The target is the excisionase-family DNA binding domain protein of Caldicellulosiruptor acetigenus: MEIINLQKQREKIKRATYNIEEIAKLLGVSYKLASKLVHSKGFPKIQIGRRILVPKDLFWDWLKTNPEIKI

The starting binder is an antibody Fv: VH: EVQLVQSGAEVKKPGESLKISCKGSGYDFSKHEYGWVRQMPGKGLEWMGFIKPRSDEINYAPSFQGQVTISADKSISTAYLQWSSLKASDTAMYYCARGYSDSSDDYFYSWGQGTLVTVSS VL: DIQMTQSPSSLSASVGDRVTITCRASQSISNFLAWYQQKPGKAPKLLIYAASTLQSGVPSRFSGSGSGTDFTLTISSLQPEDFATYYCQQSYKLPDTFGQGTKVEIK

A model of the two together, with the target as the first chain:
């Protein structure tokens, strides 16, 4: 039961976030450039170990307030 | 079955440099991350750091920051661990380990056979 | 850093025994916990990831449980090939850290 709840939590996070590859596709840029952006100061991200996850709603809000992407 | 092939054992003196390698094959090298793990004689496993070759992201455990260099060459599907000046305390087995880059599953499913490094006067 | 403490550090057991190894994290790591088996002179082998998910090709006598700070690896009926050292690893917060290992020996 406890393990099942944690697996549901991991799937919920996966649906609620973009990974770096998805960010690259959404922005139409190379993976390397997207990674540089996601690691920049002020970019909305969650880091869990080696994973970097970008909350979907925060990404779109960020994009609205950052019409010119500067890295 | 190990798909990571590490360079052979090394016998070195203190102060010498060394670069050991971990070559992957049969898959897209850049879609994976590569970690290095130290095992001192008779001791447990220590995580040293990792590289994501696709982004050139490198992260070191604090105790290894500035002590080693982790790098990769995507053109030959190879990850590296390098010392500029070896110490006797660097005597250990060194494993490379492979995980998926940017996966929701953060584990090392494949390991190299290990490279024994012996540093003695 | 998140410290991982395994218990016991070693144990002696007979073939057929049920073996339980525990791993305690110094803070919650959710289920970002893996178990590895290492035989002498060999590289570690992944047994379990996400605390309870059995890796492909690993015998069903191995199981993992726990979440947060307390985790267990269970071998339901110990086999001769299971005599090895077992390590837990957290991957919740950098740097990744391993437990100190549990050596399972023949009684």
């Amino acid at each position: 039961m406890e393990i099942i709840n944690l697996q549901k939590q991991r799937e919920k996070i996966k649906r609620a976030t973009y990974n770096i590859e998805e960010i690259a596709k959404l922005l139409g840029v190379s993976y390397k450039l997207a990674s540089k952006l996601v690691h920049s100061k002020g970019f909305p991200k969650i880091q869990i170990g080696r994973r970097i996850l970008v909350p979907k709603d925060l990404f779109w809000d960020w994009l609205k307030t950052n019409p010119e992407i500067k890295i | 079955e190990v798909q990571l092939v590490q360079s052979g054992a090394e016998v070195k003196k203190p102060g010498e440099s060394l670069k050991i390698s971990c070559k992957g094959s049969g898959y897209d090298f850049s879609k994976h991350e590569y970690g290095w793990v130290r095992q001192m004689p008779g001791k447990g496993l220590e995580w040293m750091g990792f590289i994501k070759p696709r982004s050139d992201e490198i992260n070191y455990a604090p105790s290894f920051q500035g002590q080693v260099t982790i790098s990769a060459d995507k053109s030959i599907s190879t990850a590296y661990l390098q010392w500029s000046s070896l110490k006797a305390s660097d005597t250990a087995m060194y494993y490379c380990a492979r995980g998926y880059s940017d996966s929701s599953d953060d584990y090392f499913y494949s390991w190299g056979q290990g490279t024994l490094v012996t540093v003695s006067s | 850093d998140i410290q991982m403490t395994q218990s016991p550090s070693s144990l002696s057991a007979s073939v057929g025994d049920r073996v339980t190894i525990t791993c305690r994290a110094s803070q919650s790591i959710s289920n970002f916990l893996a178990w590895y088996q290492q035989k002498p002179g060999k590289a570690p082998k992944l047994l379990i990831y996400a605390a309870s998910t059995l890796q492909s090709g690993v015998p069903s006598r191995f199981s993992g449980s726990g979440s947060g700070t307390d985790f267990t690896l269970t071998i339901s009926s110990l086999q001769p090939e299971d005599f090895a050292t077992y390590y837990c690893q957290q991957s919740y917060k950098l740097p990744d850290t391993f437990g100190q290992g549990t050596k399972v020996e023949i009684k």

The site is rich in arginine. It joins helical residues, including L6, Q7, R10, E21 and Y31, to the G49–R50 loop and its flanking strand residues I48 and R51. Binder residues carry VH or VL and are numbered sequentially along each chain; residues without a prefix are the target's. Nothing here is measured: all structures and effects come from structure prediction.

The first mutant is VH K52→Y + VL F32→H + VL S91→A. VH K52 hydrogen-bonds to the R50 backbone, VL F32 lies against R10, I48 and R51, and the VL S91 backbone bonds to R51. The calculation disfavors it. No reliable pose emerges, so the cause cannot be traced, and the starting design remains the incumbent.

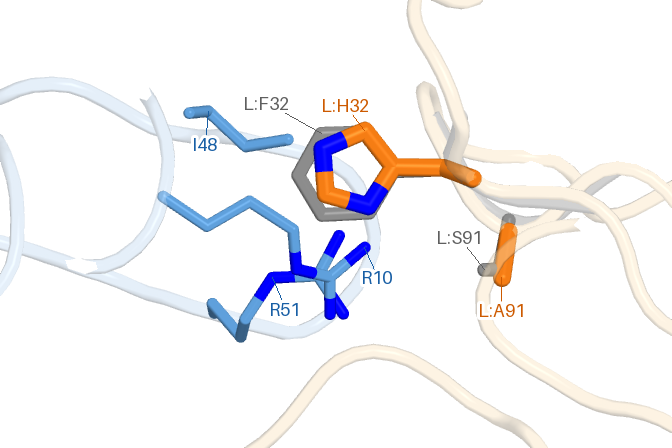
VL F32→H and VL S91→A beside R10, I48 and R51, with old side chains gray, new ones orange and target residues blue. Only one of the repeated predictions is pictured each time, with dashes for its possible hydrogen bonds; the discussion ignores those that don't recur across predictions.

VH S101→D + VL S91→R replaces a CDR-H3 serine that grazes Y31 and the CDR-L3 serine whose backbone holds R51. The modelled interface improves greatly, and this becomes the incumbent. The new residues hardly explain why: VH D101 still only grazes Y31, and VL R91 keeps the backbone bond while bringing positive charge near R50 and R51. The benefit may be indirect, as VH K31 now pairs with E21 and VH D102 meets N19, although several VH contacts with R50 are lost.

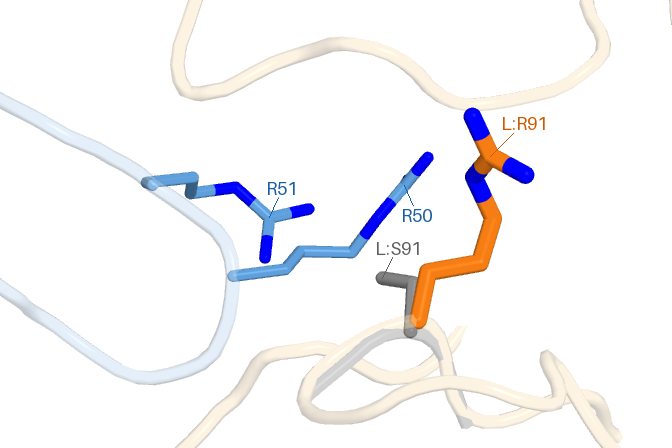
VL S91→R with R50 and R51.

In VH R54→Y + VH D101→W + VL R91→N, both newly installed residues are exchanged, along with a CDR-H2 arginine that forms a salt bridge with E21 and rests on Y31. The changes are predicted to destabilize the complex severely. The mutant cannot be placed with confidence; tyrosine's inability to form that salt bridge is one possible cause.

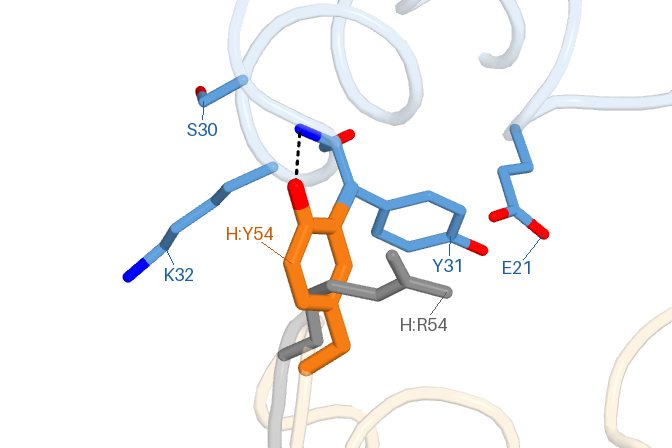
VH R54→Y near target residues E21, S30, Y31 and K32.

Next is VH R54→F + VH D106→E + VL S30→R. Besides the partner of E21, it alters VH D106, which pairs with R50 and R51, and VL S30, which brushes L6. The modelled interface deteriorates sharply. VH F54 keeps only the Y31 contact, VH E106 finds no stable partner, and VH D102 loses its hold on I20, E21 and Y31. VL R30 reaches Q9 and I48, apparently too little to offset the lost charge pairs. Glutamate has aspartate's charge, but its extra length may not fit here.

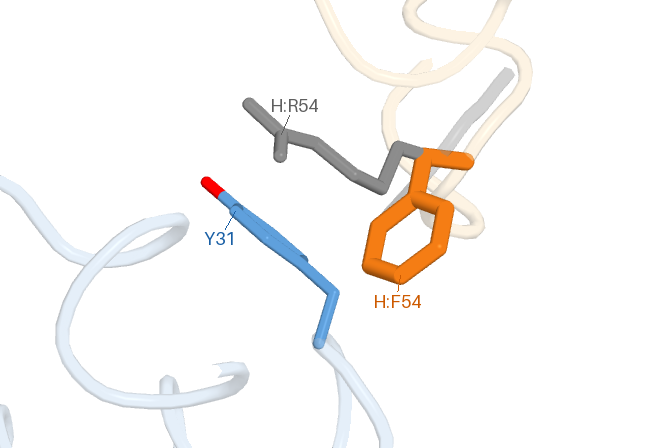
VH R54→F beside Y31.

VH R54→M + VH D102→N + VL D96→M neutralizes three charged residues. VH R54 pairs with E21, VH D102 touches N19, I20, E21 and Y31, and VL D96 pairs with R50. This is expected to hurt badly. With no dependable pose to inspect, the loss of complementary charges at separate parts of the site is only a plausible explanation.

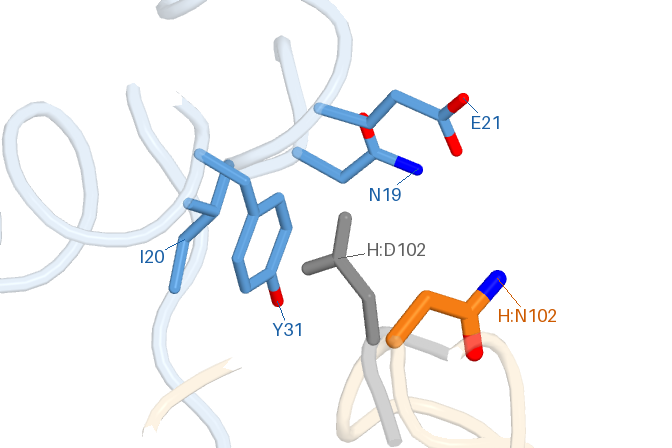
VH D102→N with N19, I20, E21 and Y31.

VH D56→Y + VH D105→W + VL F32→W puts large aromatics in place of the aspartates paired with K32 and K14, respectively, and of the ring against R10, I48 and R51. The calculation strongly disfavors the mutant and settles on no clear binding mode. Crowding or lost charge could be responsible.

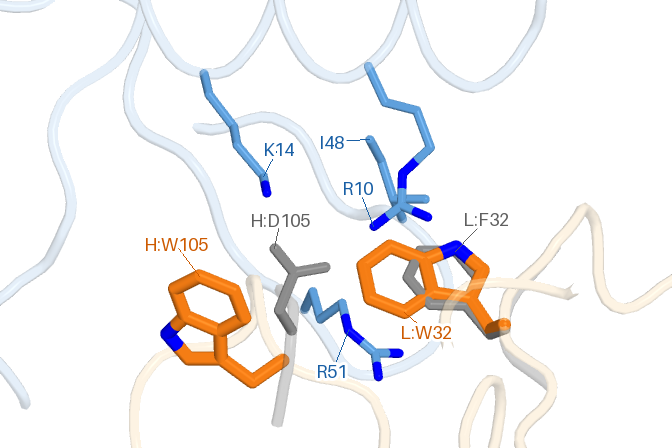
VH D105→W and VL F32→W among R10, K14, I48 and R51.

VH S55→V + VL S30→W enlarges two serines, the first resting on Y31 and the second at the edge of L6. The modelled interface is about as good as before, and the incumbent stays. VH V55 still meets Y31, while VL W30 spreads over Q9, R10, I13 and I48. Links from VH K31 to E21 and from VH S104 to K14 disappear, perhaps cancelling the added packing.

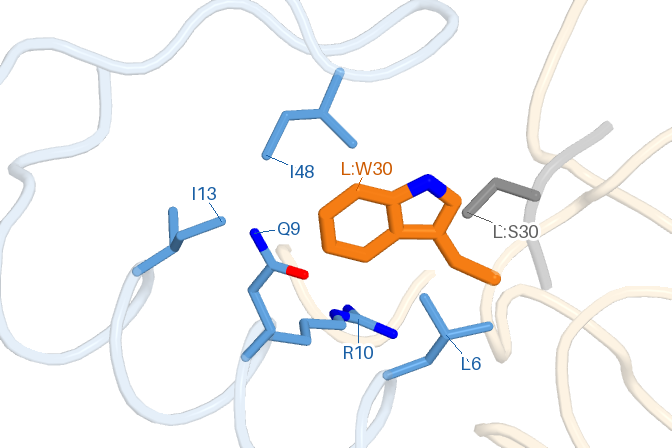
VL S30→W against L6, Q9, R10, I13 and I48.

In VH S103→F + VL S30→W + VL K93→N, only VL S30 starts with any steady contact, its light touch on L6. The combination is predicted to stabilize the complex and becomes the incumbent. VH F103 packs among R10, I13, I48, R51 and L53, and its backbone bonds to R10. VL W30 covers L6, R10, I13 and I48, VL N93 meets G49, and VH D101 now pairs with R51. The two rings probably suit the nonpolar surface formed by these aliphatic residues and arginine stems. Since the tryptophan gave no net gain in the previous mutant, its new companions may matter, but no change is isolated.

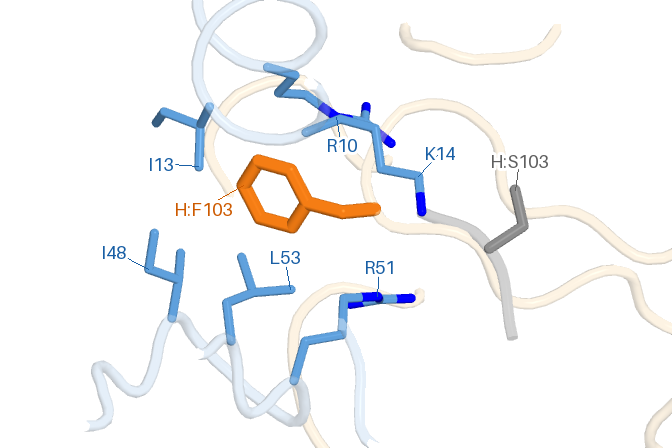
VH S103→F with R10, I13, K14, I48, R51 and L53.

VH S55→V + VH D56→A + VH F108→I alters the serine on Y31, the aspartate paired with K32, and a phenylalanine that now makes no lasting target contact. The calculation favors it, and all three changes are carried forward. VH V55 packs on E21 as well as Y31, while VH A56 and VH I108 have no regular partner. The K32 salt bridge thus seems dispensable. Valine may fit more snugly, though it also appeared in the neutral mutant, and the contacts leave the gain largely unexplained.

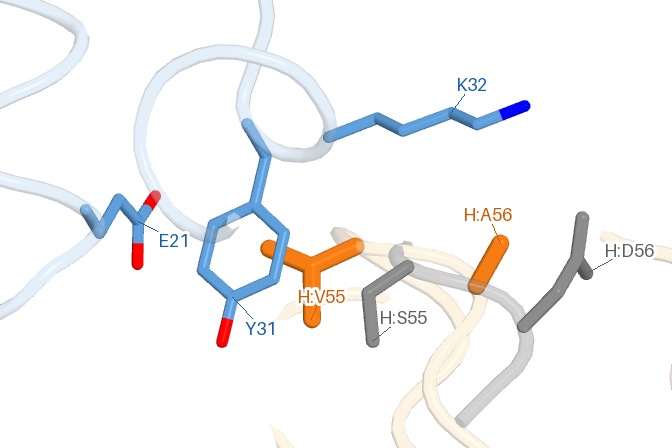
VH S55→V and VH D56→A near E21, Y31 and K32.

VH V55→K + VL N31→I + VL F32→L exchanges that valine and two CDR-L1 residues. VL N31 touches L6 and hydrogen-bonds to Q7 and R10, and VL F32 lies on R10 and R51. A large destabilization is predicted. VH K55 touches only Y31, VL I31 packs on I3, L6 and R10 without hydrogen bonds, and VL L32 scarcely reaches R51. VH D101 and VH D102 also lose salt bridges, to R51 and K14 respectively. Leucine probably cannot replace a flat ring against the arginines.

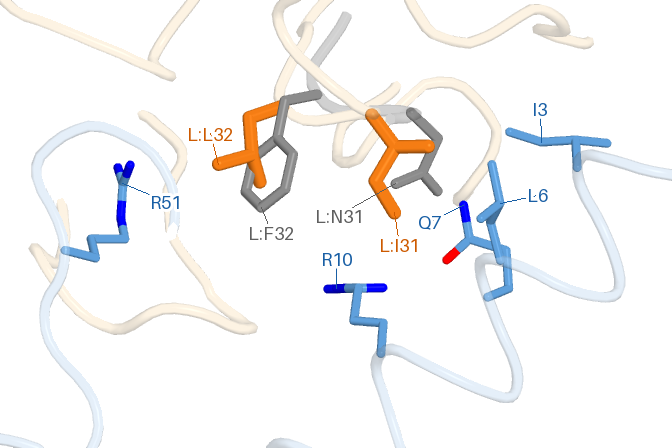
VL N31→I and VL F32→L with I3, L6, Q7, R10 and R51.

VL N31→I + VL A50→K pairs the same asparagine change with one at an alanine that skims Q7 and R10. The modelled interface deteriorates. VL I31 touches both residues but cannot bond to them through its side chain, VL K50 lies against the like-charged R10, and salt bridges to R50 and K14 are lost. Missing hydrogen bonds and repulsion may both contribute.

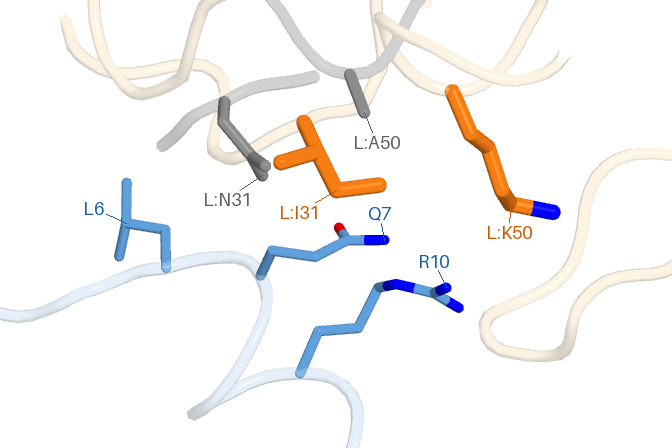
VL N31→I and VL A50→K near L6, Q7 and R10.

VH F103→S + VL N31→I + VL L94→P replaces the ring seated among R10, I13, K14, I48, R51 and L53, the asparagine bonded to Q7 and R10, and a leucine on R50. This is expected to hurt. VL P94 retains its contact and VL I31 again only packs, while VH S103 barely reaches R51. Neighboring VH D101 and VH D102 lose salt bridges, which suggests the ring helps position CDR-H3.

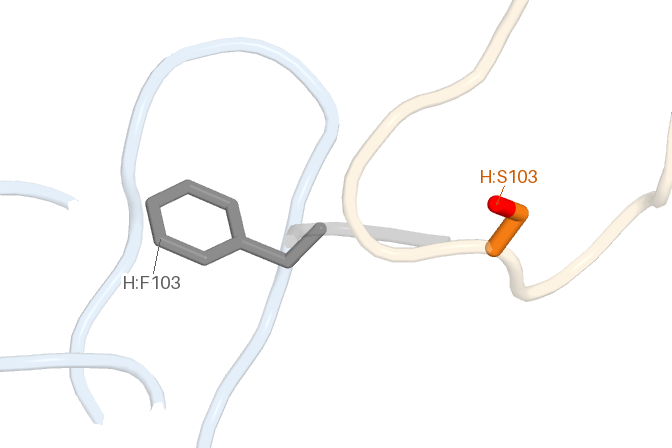
VH F103→S, with no target residue near enough to be drawn.

VH R54→S + VH F103→Y + VL L94→V changes the same ring and leucine, together with the arginine paired with E21. The mutant is heavily disfavored by the calculation. VH Y103 and VL V94 preserve their predecessors' contacts, whereas VH S54 hardly touches E21. The broken salt bridge is the leading suspect, as every mutant lacking VH R54 does much worse, always with other changes present. VL W30 also slips off I13, and VL N93 off G49.

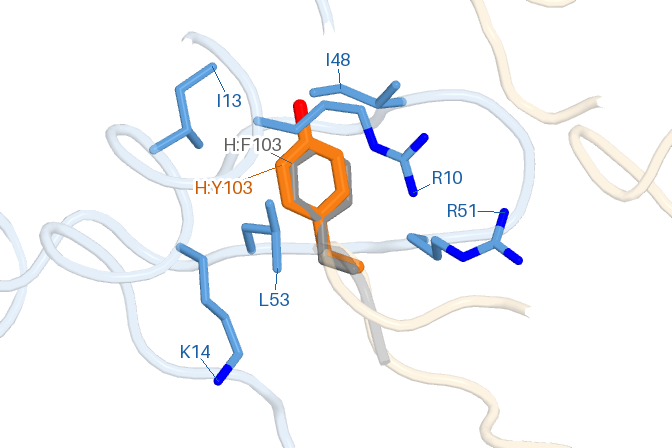
VH F103→Y with R10, I13, K14, I48, R51 and L53.

In VH V55→Y + VH E57→T + VL N31→D, the valine lies on E21 and Y31, the glutamate hydrogen-bonds to Y31, and the asparagine bonds to Q7 and R10. The changes are predicted to destabilize the complex. VH Y55 adds a hydrogen bond to E21 and VL D31 forms a salt bridge with R10, but the bond to Q7 is gone and VH T57 only brushes Y31. The lost bonds may be worth more than the new ones.

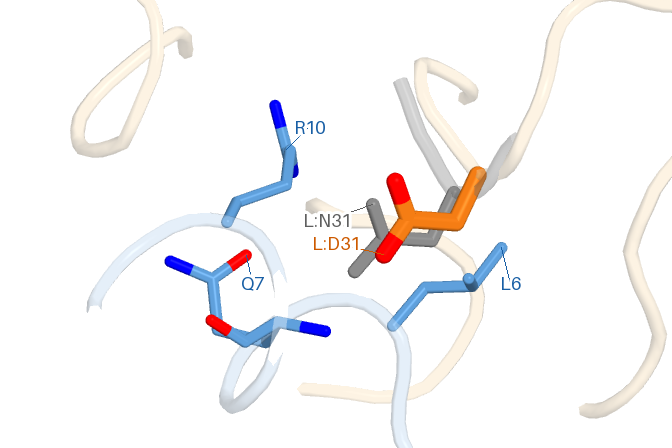
VL N31→D beside L6, Q7 and R10.

VH V55→P + VH D101→E + VH F103→P alters the valine on E21 and Y31, the aspartate paired with R50 and R51, and the CDR-H3 ring. The calculation disfavors it. VH E101 keeps both salt bridges, but VH P55 leaves E21, and VH P103 packs only on K14 and L53, though the backbone bond to R10 survives. Reduced packing is the likely cost, and the prolines may also constrain their loops.

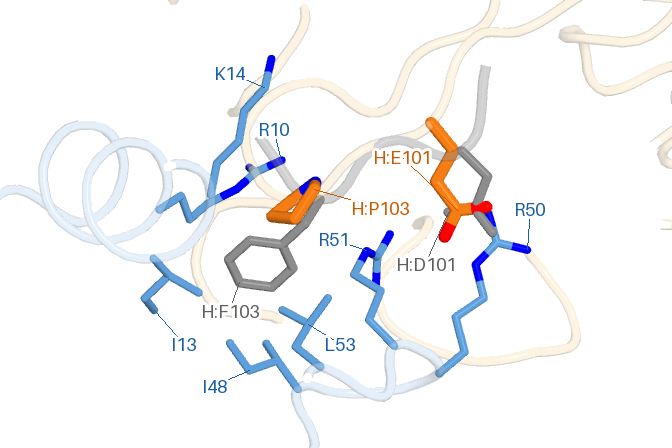
VH F103→P and VH D101→E with R10, I13, K14, I48, R50, R51 and L53.

The best design carries VH S55→V + VH D56→A + VH S101→D + VH S103→F + VH F108→I + VL S30→W + VL S91→R + VL K93→N. Its interface is confidently modelled and far more favorable in the calculation than the starting one: VH: EVQLVQSGAEVKKPGESLKISCKGSGYDFSKHEYGWVRQMPGKGLEWMGFIKPRVAEINYAPSFQGQVTISADKSISTAYLQWSSLKASDTAMYYCARGYDDFSDDYIYSWGQGTLVTVSS VL: DIQMTQSPSSLSASVGDRVTITCRASQSIWNFLAWYQQKPGKAPKLLIYAASTLQSGVPSRFSGSGSGTDFTLTISSLQPEDFATYYCQQRYNLPDTFGQGTKVEIK

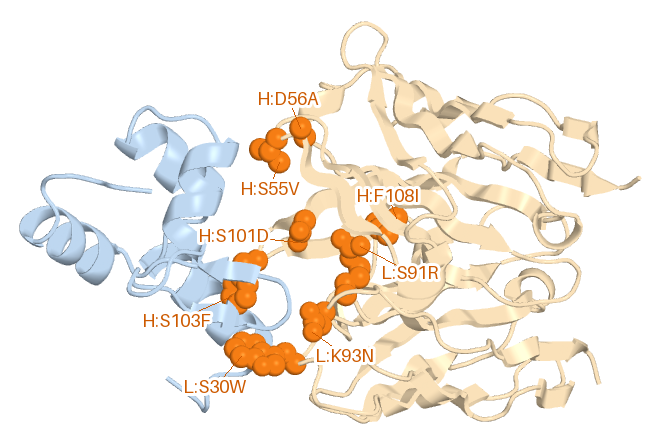
The final complex, target pale blue and binder pale orange, with side chains that differ from the start as orange spheres.

For this target, the predictions favor acidic side chains around its basic residues: VH E33 and VL D96 at R50, VH D101 and VH D106 at both R50 and R51, and VH D102 at K14. The acidic E21 calls for arginine at VH 54. Aromatic rings at VH 103, VL 30 and VL 32 suit the surface around R10, I13, I48 and R51. Asparagine at VL 31 serves both Q7 and R10, while valine at VH 55 and glutamate at VH 57 meet Y31. CDR-L3 holds the G49–R50 loop through packing and backbone hydrogen bonds, and its VL R91 belongs to the favored combination despite the like charge.

The predictions argue against replacing VH R54, VL N31 or VL F32, shrinking VH F103, or removing several salt bridges at once. Because every mutant combines changes, these preferences are inferred from recurring patterns and remain untested one residue at a time.